The target was a MarR family transcriptional regulator from Ligilactobacillus: MDNMNKSTIEYLVAKFNRKIRLSLNRELLKYGLNEANFYYLFVVINNPGINQVQMIKLLDREQSIVTKQISNLVKNGWLEKRKSTTDHRQTELYPTSKTLDNIDDITEITEKVSAEVTSNLSEKESATLQKLLQKVL

The starting binder was a nanobody (VHH) of 119 residues: EVQLVESGGGVVQPGRSLRLSCAASGFVFSIFRMSWVRQAPGKGLEWIGDIRANGRTKYNPSLKSLVTISRDDSTNTLYLQMNSLRAEDTAIYYCAKIAYGGFPDSDLWGKGTLVTVSS

Computed backbone of the complex, before any changes:
């Protein structure tokens, strides 16, 4: 738990992240998704045929975490695995019809959460915040 | 190679209708939300609308009565129907594939097609 007397960037980012995560978990509950796994759907739909090595690189997360989240999404019918036609050692990931049917609504949830957590900012202030975060990251 | 190519622009008289096409290649067109955006001379980008993979549409409220977006997944083609064109509809019209989840480098834009509305 962060020290309440700190107003550093580290403390503020941690608080902002918790605000976002709580809102995402609330909105995604009806899909059986949460803040930890919903973004994997965006990665796969934007990159059909992506393999786990490529996903680990792109997500910049530990292999065991990525593997577990992919397994859960496959088990729950969001993603499917296929063998690569060019390299039989690789398993490629594709969105299922469940993902395709729901991805626009899931995207709207992320937009709603983004608007909610920045609701005290003007449009100009929100755009500036986004630019500054991109610059740091 | 991934491409979006707009066509159907040109000079048209006020009050006329015009249908723009966008031919897509190099990606799985049928799974993506597709958008139309325009830029009038000396102005910023103006979102016209988008169409989901399931065919559902959303429109800029100021343009909703004047435009219709459709798609034909069998020919990988996106369409924009514009009615009752006015001089202020003069713009370069772009089609776009907008990546899900805010991936900034995955967006794809066409080169645009110029529509000039003049008497």
């Amino acid at each position: 738990m962060d020290n309440m007397n700190k107003s550093t960037i580290e403390y503020l980012v941690a608080k902002f992240n918790r605000k976002i995560r709580l809102s995402l978990n609330r909105e995604l509950l009806k899909y059986g998704l949460n803040e930890a796994n919903f973004y994997y759907l965006f990665v796969v739909i934007n990159n059909p045929g992506i393999n786990q090595v490529q996903m680990i690189k792109l997500l910049d997360r530990e292999q065991s975490i990525v593997t577990k989240q992919i397994s859960n999404l496959v088990k729950n019918g969001w993603l499917e695995k296929r063998k690569s036609t060019t390299d039989h050692r690789q398993t490629e990931l594709y969105p299922t019809s469940k993902t395709l049917d729901n991805i626009d609504d899931i995207t709207e949830i992320t937009e709603k959460v983004s608007a909610e957590v920045t609701s005290n900012l003007s449009e100009k202030e929100s755009a500036t915040l986004q630019k500054l975060l991109q610059k740091v990251l | 190679e991934v491409q979006l190519v707009e066509s159907g622009g040109g000079v048209v008289q006020p009050g006329r209708s015009l249908r723009l096409s966008c031919a897509a290649s190099g990606f799985v067109f049928s799974i993506f939300r597709m958008s139309w955006v325009r830029q009038a001379p000396g102005k910023g980008l103006e979102w016209i609308g988008d169409i989901r993979a399931n065919g559902r549409t959303k429109y800029n409220p100021s343009l909703k009565s004047l435009v219709t977006i459709s798609r034909d997944d069998s020919t990988n083609t996106l369409y924009l129907q514009m009615n009752s064109l006015r001089a202020e509809d003069t713009a370069i019209y772009y089609c776009a594939k907008i990546a899900y989840g805010g991936f900034p480098d995955s967006d794809l834009w066409g080169k645009g097609t110029l529509v000039t509305v003049s008497s």

All structures were modelled, and every effect on binding is a prediction drawn from them rather than a measurement. Residues are numbered sequentially along each chain, not by an antibody scheme.

The site was largely helical, with a hydrophobic patch and an acidic flank. From the binder's CDR3, Tyr100 lay against target Phe42, Ile45 and Ile103, while Gly101 and Phe103 met target Tyr39. In CDR1, Ile31 touched target Leu100 and Phe32 rested on target Asn46. In CDR2, Arg52 formed salt bridges with target Asp104 and Glu108, and Lys58 also paired with that glutamate.

## Candidate 1: Y100Q

As a variant of the starting design, Y100Q was predicted to be a far weaker binder. Besides covering the hydrophobic patch, the tyrosine had hydrogen-bonded to target Asp104 and, through its backbone, to Asn46. The glutamine variant could not be placed reliably, probably because a smaller, polar side chain cannot replace a ring on a nonpolar surface. The starting design remained the parent, the best design so far.

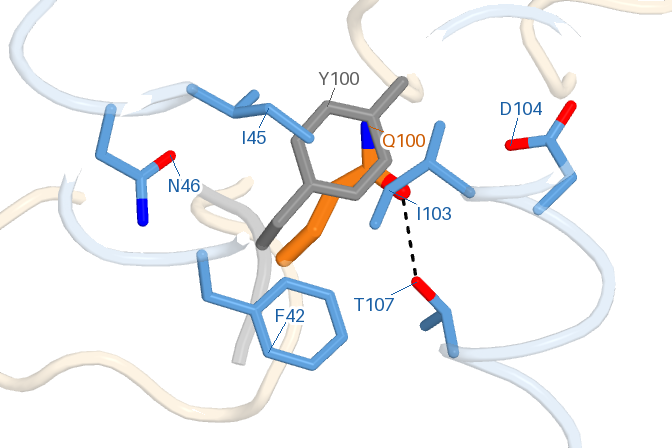
Y100Q, with the old side chain in gray, the new one in orange and target residues, including Phe42, Ile45 and Ile103, in blue. In every panel, a dashed line is a polar contact in that particular model; the discussion ignores those that don't recur across predictions.

## Candidate 2: G101I and F103D

Predicted affinity after G101I and F103D was reduced. In the parent's CDR3, the Gly101 backbone bonded to target Tyr39, and Phe103 lay against Tyr39 and Asn46. No dependable pose emerged for the variant. Either a branched residue in place of flexible glycine or a charge in place of a ring could have been responsible, and neither was kept.

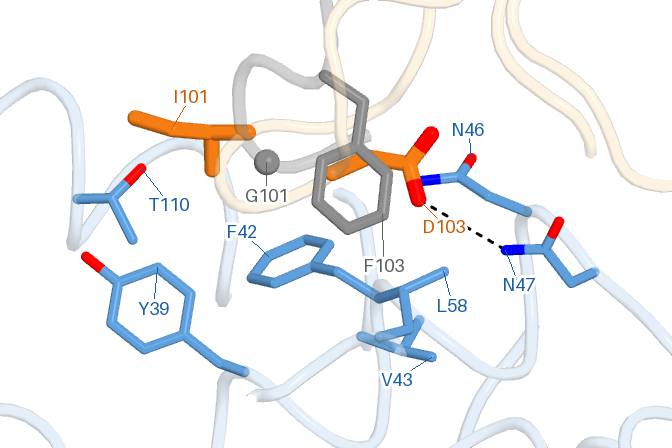
G101I and F103D, shown with target Tyr39, Phe42 and Asn46.

## Candidate 3: G101F

Mutant G101F preserved binding in the model. The backbone hydrogen bond to target Tyr39 gave way to ring packing against Tyr39 and Phe42, while binder Phe103 lost its contact with Tyr39. The position could evidently hold a large side chain, but gains and losses seemed to cancel, and the parent stood.

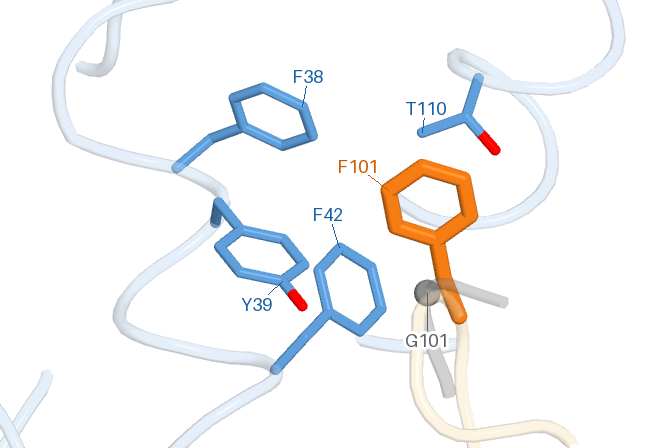
G101F beside target Phe38, Tyr39 and Phe42.

## Candidate 4: I31Y and R33Y

The variant with I31Y and R33Y in CDR1 was predicted to be a stronger binder. Where isoleucine had reached only target Leu100, Tyr31 also spread over Ile45, Pro48 and Pro95. Binder position 33 only grazed the target before and after. Elsewhere, binder Asp105 gained packing and a hydrogen bond with target Asn46, and binder Phe103 traded its packing on Tyr39 for a backbone hydrogen bond.

Aromatic rings sit well on prolines, which makes Tyr31 the likelier contributor, although the pair was not separated. This candidate became the parent.

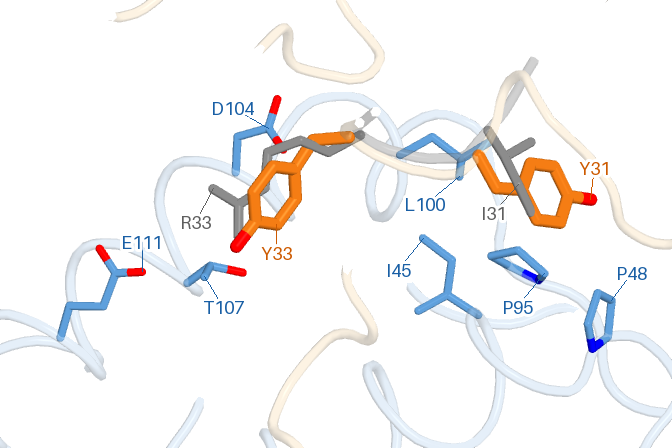
I31Y and R33Y, shown with target Ile45, Pro48, Pro95, Leu100 and Glu111.

## Candidate 5: Y31D and F32Q

Computed affinity after Y31D and F32Q was sharply reduced. The binder lost both the ring covering the target's prolines and the ring resting on target Asn46, and no trustworthy pose was found. Polar replacements presumably gave too little packing to repay the cost of shedding water. The parent was retained.

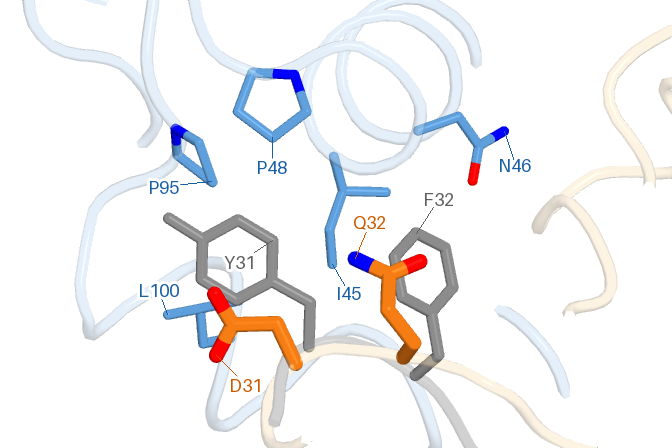
Y31D and F32Q near target Ile45, Asn46, Pro48 and Pro95.

## Candidate 6: F32E and D105N

Mutant F32E with D105N showed diminished binding in the model and was set aside. Binder Glu32 merely brushed target Ile45, giving up the packing on Asn46. In CDR3, Asp105 had hydrogen-bonded to target Asn46 and Asn47, whereas asparagine made no lasting contact. A carboxylate generally accepts hydrogen bonds more strongly than an amide, but either substitution could explain the decline.

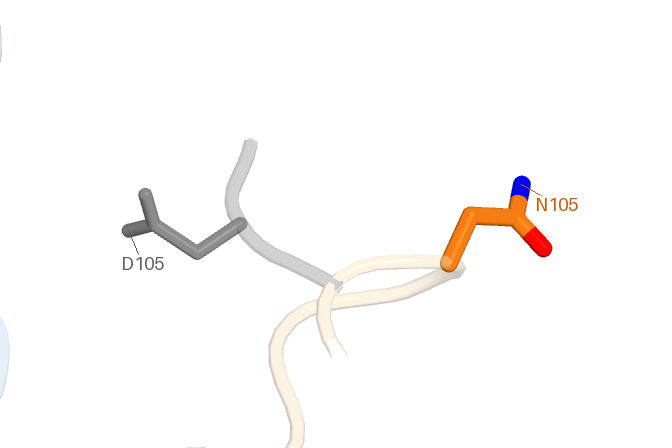
D105N, with the old binder laid onto the new pose and no target residue close enough to draw.

## Candidate 7: F32M

As a variant of the parent, F32M was predicted to be about equally effective. Methionine only skimmed target Ile45 and Asn46. Binder Asp105 lost hold of Asn46, and binder Arg56 lost its salt bridge to the target's own Asp105. New contacts may have compensated, as binder Val28, Asn54 and Phe103 engaged target Pro48, Asp104 and Tyr39, respectively. A ring at position 32 thus appeared dispensable, though the parent kept it.

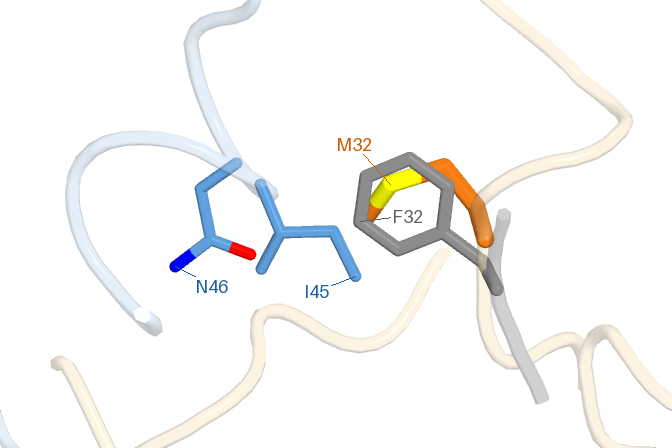
F32M beside target Ile45 and Asn46.

## Candidate 8: Y31K

Predicted affinity after Y31K was reduced. Lysine still touched target Leu100 and added a salt bridge to Asp101, but it left Ile45 and the prolines. The pose shifted, and binder Phe32 came away from target Asn46. An ion pair was apparently a poor exchange for broad aromatic packing, and Tyr31 stayed.

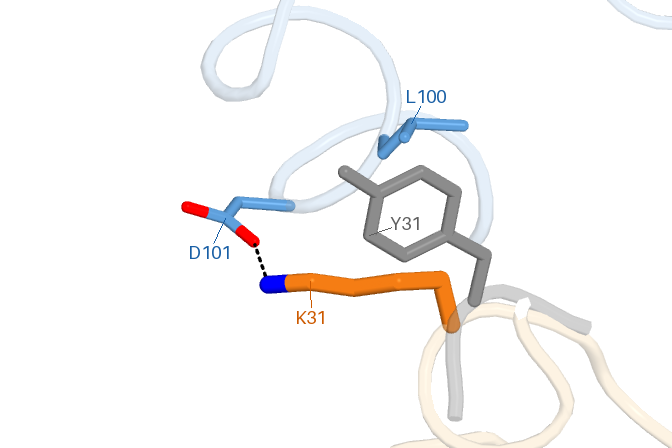
Y31K with target Leu100 and Asp101, the old binder laid onto the new pose.

## Candidate 9: N54L and Y100D

Mutant N54L with Y100D had greatly diminished predicted binding and was dropped. Asn54 in CDR2 had scarcely reached target Asp104, whereas binder Tyr100 had occupied the hydrophobic patch. The variant had no reliable pose to inspect. By analogy with Y100Q, loss of the ring was the probable cause, although a cost from the leucine could not be excluded.

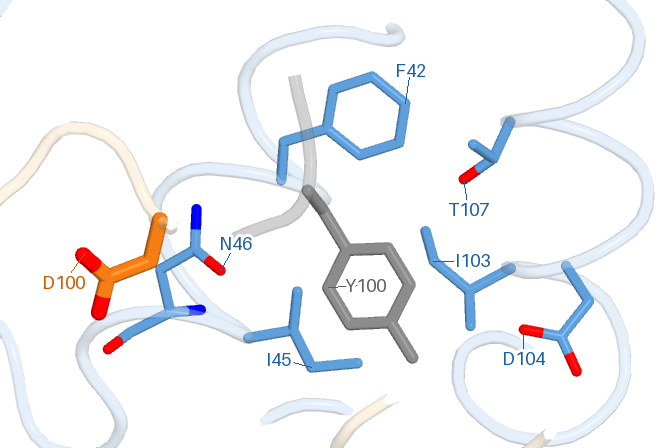
Y100D laid onto the earlier design's pose, with target Phe42, Ile45, Ile103 and Asp104.

## Candidate 10: A53R

The CDR2 variant A53R was predicted to bind more strongly than the parent. Alanine had made only glancing contact with target Asp104. Arginine lay along target Leu100 and hydrogen-bonded to its backbone, while binder Gly102 gained a backbone bond to target Tyr39. A long aliphatic stem ending in hydrogen-bond donors plausibly suited both the leucine and its carbonyl. The substitution was carried forward.

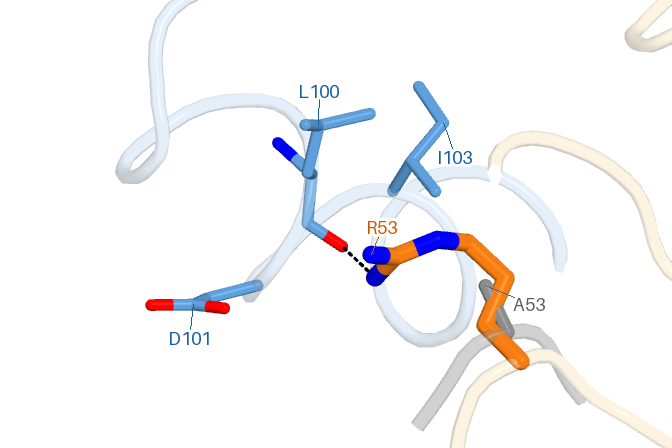
A53R beside target Leu100, Asp101 and Ile103.

## Candidate 11: F32L and F103I

Modelled affinity after F32L and F103I fell steeply, and the parent stood. Binder Leu32 hardly reached target Asn46. Binder Ile103 packed against target Tyr39, but the backbone bonds to that tyrosine from positions 102 and 103 disappeared, as did the bond from binder Asp105 to Asn46. A beta-branched residue may have distorted CDR3, though its effect could not be separated from that of Leu32.

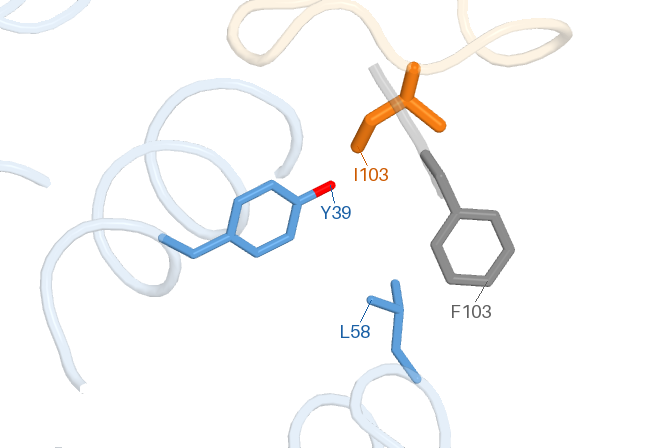
F103I with target Tyr39 and Leu58.

## Candidate 12: R53W and D105H

Mutant R53W with D105H showed greatly diminished binding in the model. Tryptophan kept the packing and backbone bond at target Leu100 and also touched Asp101, but histidine lost the aspartate's bonds to target Asn46 and Asn47. The pose moved, parting binder Tyr31 from target Ile45 and binder Arg56 from target Glu108. Added bulk at either position may have displaced the binder, and neither substitution was kept.

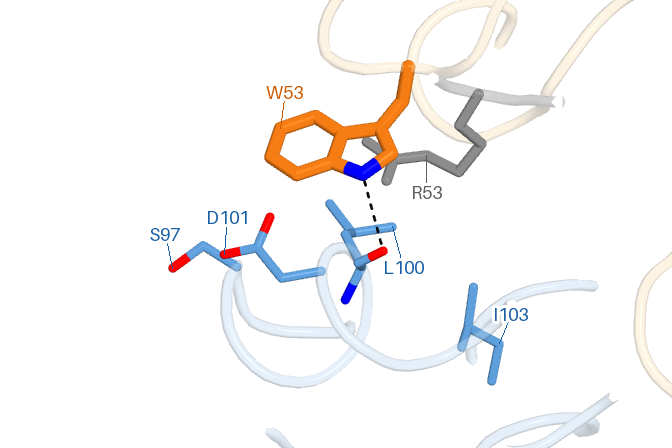
R53W with target Ser97, Leu100 and Asp101.

## Candidate 13: Y33R and S106I

The variant with Y33R and S106I was predicted to be a stronger binder. Tyr33 had no persistent contact in the parent, whereas the restored arginine formed a salt bridge with target Glu111. Position 106 in CDR3 made no stable contact as either residue. Nearby, backbone bonding to target Tyr39 passed from binder Gly102 and Phe103 to Gly101, and Phe103 settled against target Gln134.

Charge pairing, an indirect adjustment of CDR3, or both could account for the gain. This candidate became the parent.

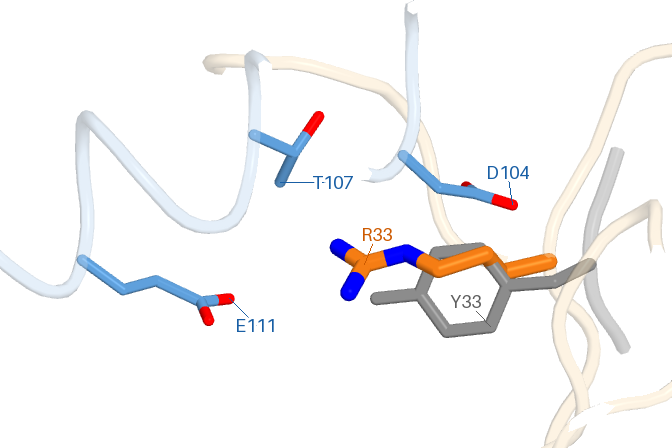
Y33R with target Asp104, Thr107 and Glu111.

## Candidate 14: F32H and R53W

Expected affinity after F32H and R53W was reduced. Histidine only brushed target Ile45 and Asn46. Tryptophan packed against target Ser97, Leu100 and Asp101, hydrogen-bonding to Asp101 and the Leu100 backbone, but lost the backbone bond to Asp104. Binder Arg33 switched from target Glu111 to Asp104, and binder Arg52 lost its salt bridge to Glu108. Losses across the interface seemed to outweigh the local gains, and the pair was not adopted.

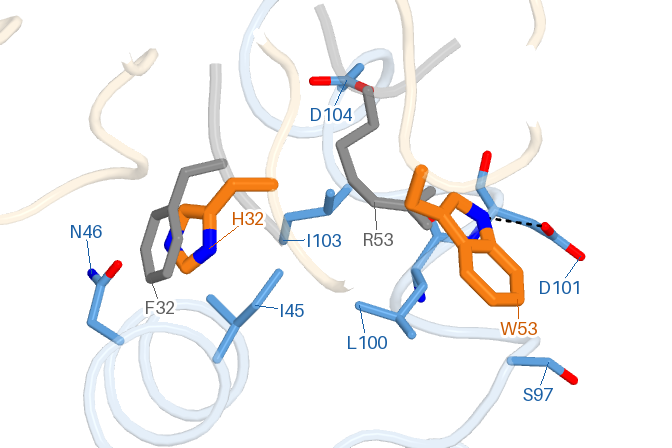
F32H and R53W with target Ile45, Asn46, Ser97, Leu100 and Asp101.

## Candidate 15: R53Y

Mutant R53Y had diminished predicted binding. Tyrosine lay against target Leu100 and Asp101 and hydrogen-bonded to the latter, but gave up the bonds to Leu100 and Asp104. Binder Arg33 again left target Glu111 for Asp104. This single substitution suggested that a flexible cation suited the acidic surroundings better than a neutral ring, and Arg53 stayed.

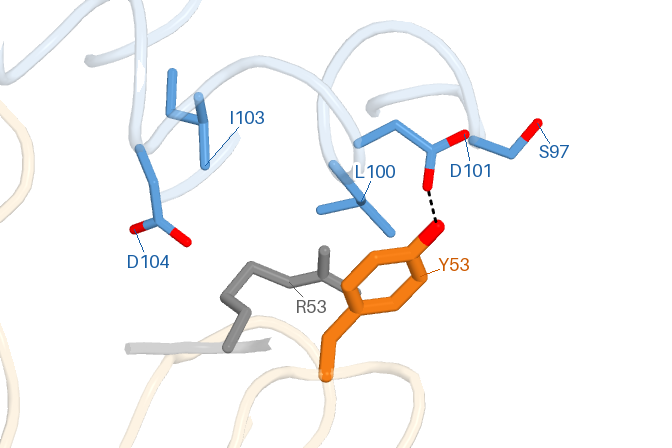
R53Y with target Leu100, Asp101 and Asp104.

## Candidate 16: Y31M and F32N

The variant with Y31M and F32N was predicted to be a much weaker binder and was discarded. Methionine only grazed target Ile45 and Pro48, and asparagine found no steady partner. Binder Tyr100 also lost its packing on target Asn46, and binder Arg53 its backbone bond to Asp104. Together, the substitutions probably removed most of the support that the CDR1 rings had provided.

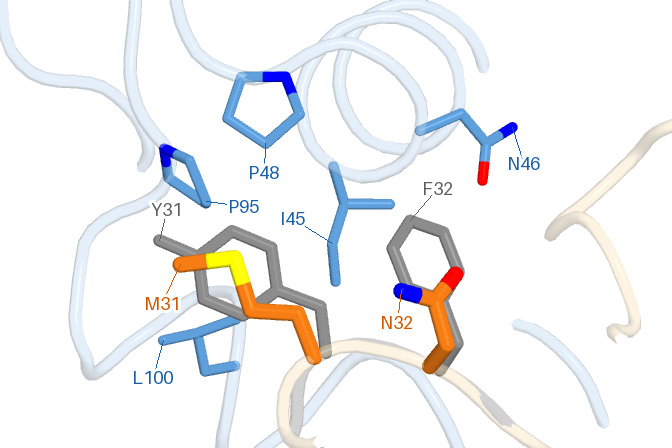
Y31M and F32N with target Ile45, Asn46, Pro48 and Pro95.

## The resulting interface

The best design overall was candidate 13: EVQLVESGGGVVQPGRSLRLSCAASGFVFSYFRMSWVRQAPGKGLEWIGDIRRNGRTKYNPSLKSLVTISRDDSTNTLYLQMNSLRAEDTAIYYCAKIAYGGFPDIDLWGKGTLVTVSS

It differed from the start by I31Y, A53R and S106I, position 33 having returned to arginine. Its interface was modelled with confidence, and its predicted binding was far better than that of the starting design.

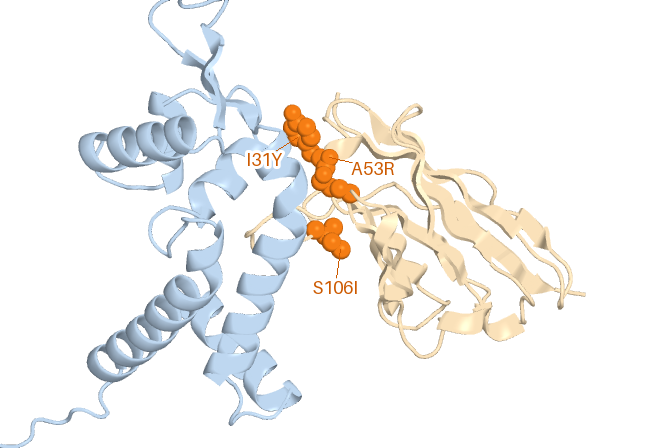
The whole final complex, with the target in pale blue, the binder in pale orange and the side chains that differ from the start as orange spheres.

The predictions favored aromatic residues on the target's nonpolar surfaces: binder Tyr100 on Phe42, Ile45 and Ile103, and binder Tyr31 across Ile45, Pro48, Pro95 and Leu100. They favored arginine along the acidic flank, where binder Arg33, Arg52 and Arg56 paired with target Glu111, Glu108 and Asp105, respectively, and binder Arg53 bonded to the Leu100 backbone. Binder Phe32 on target Asn46 and a CDR3 backbone bond to target Tyr39 supported these contacts, although methionine at 32 and phenylalanine at 101 were tolerated in earlier parents.

The predictions argued against charged or small polar residues at binder positions 31 and 100, and against aromatic replacements for Arg53, even when these added local contacts. Polar residues at 32 and replacements for binder Phe103 or Asp105 also looked unfavorable, though that evidence came only from paired substitutions.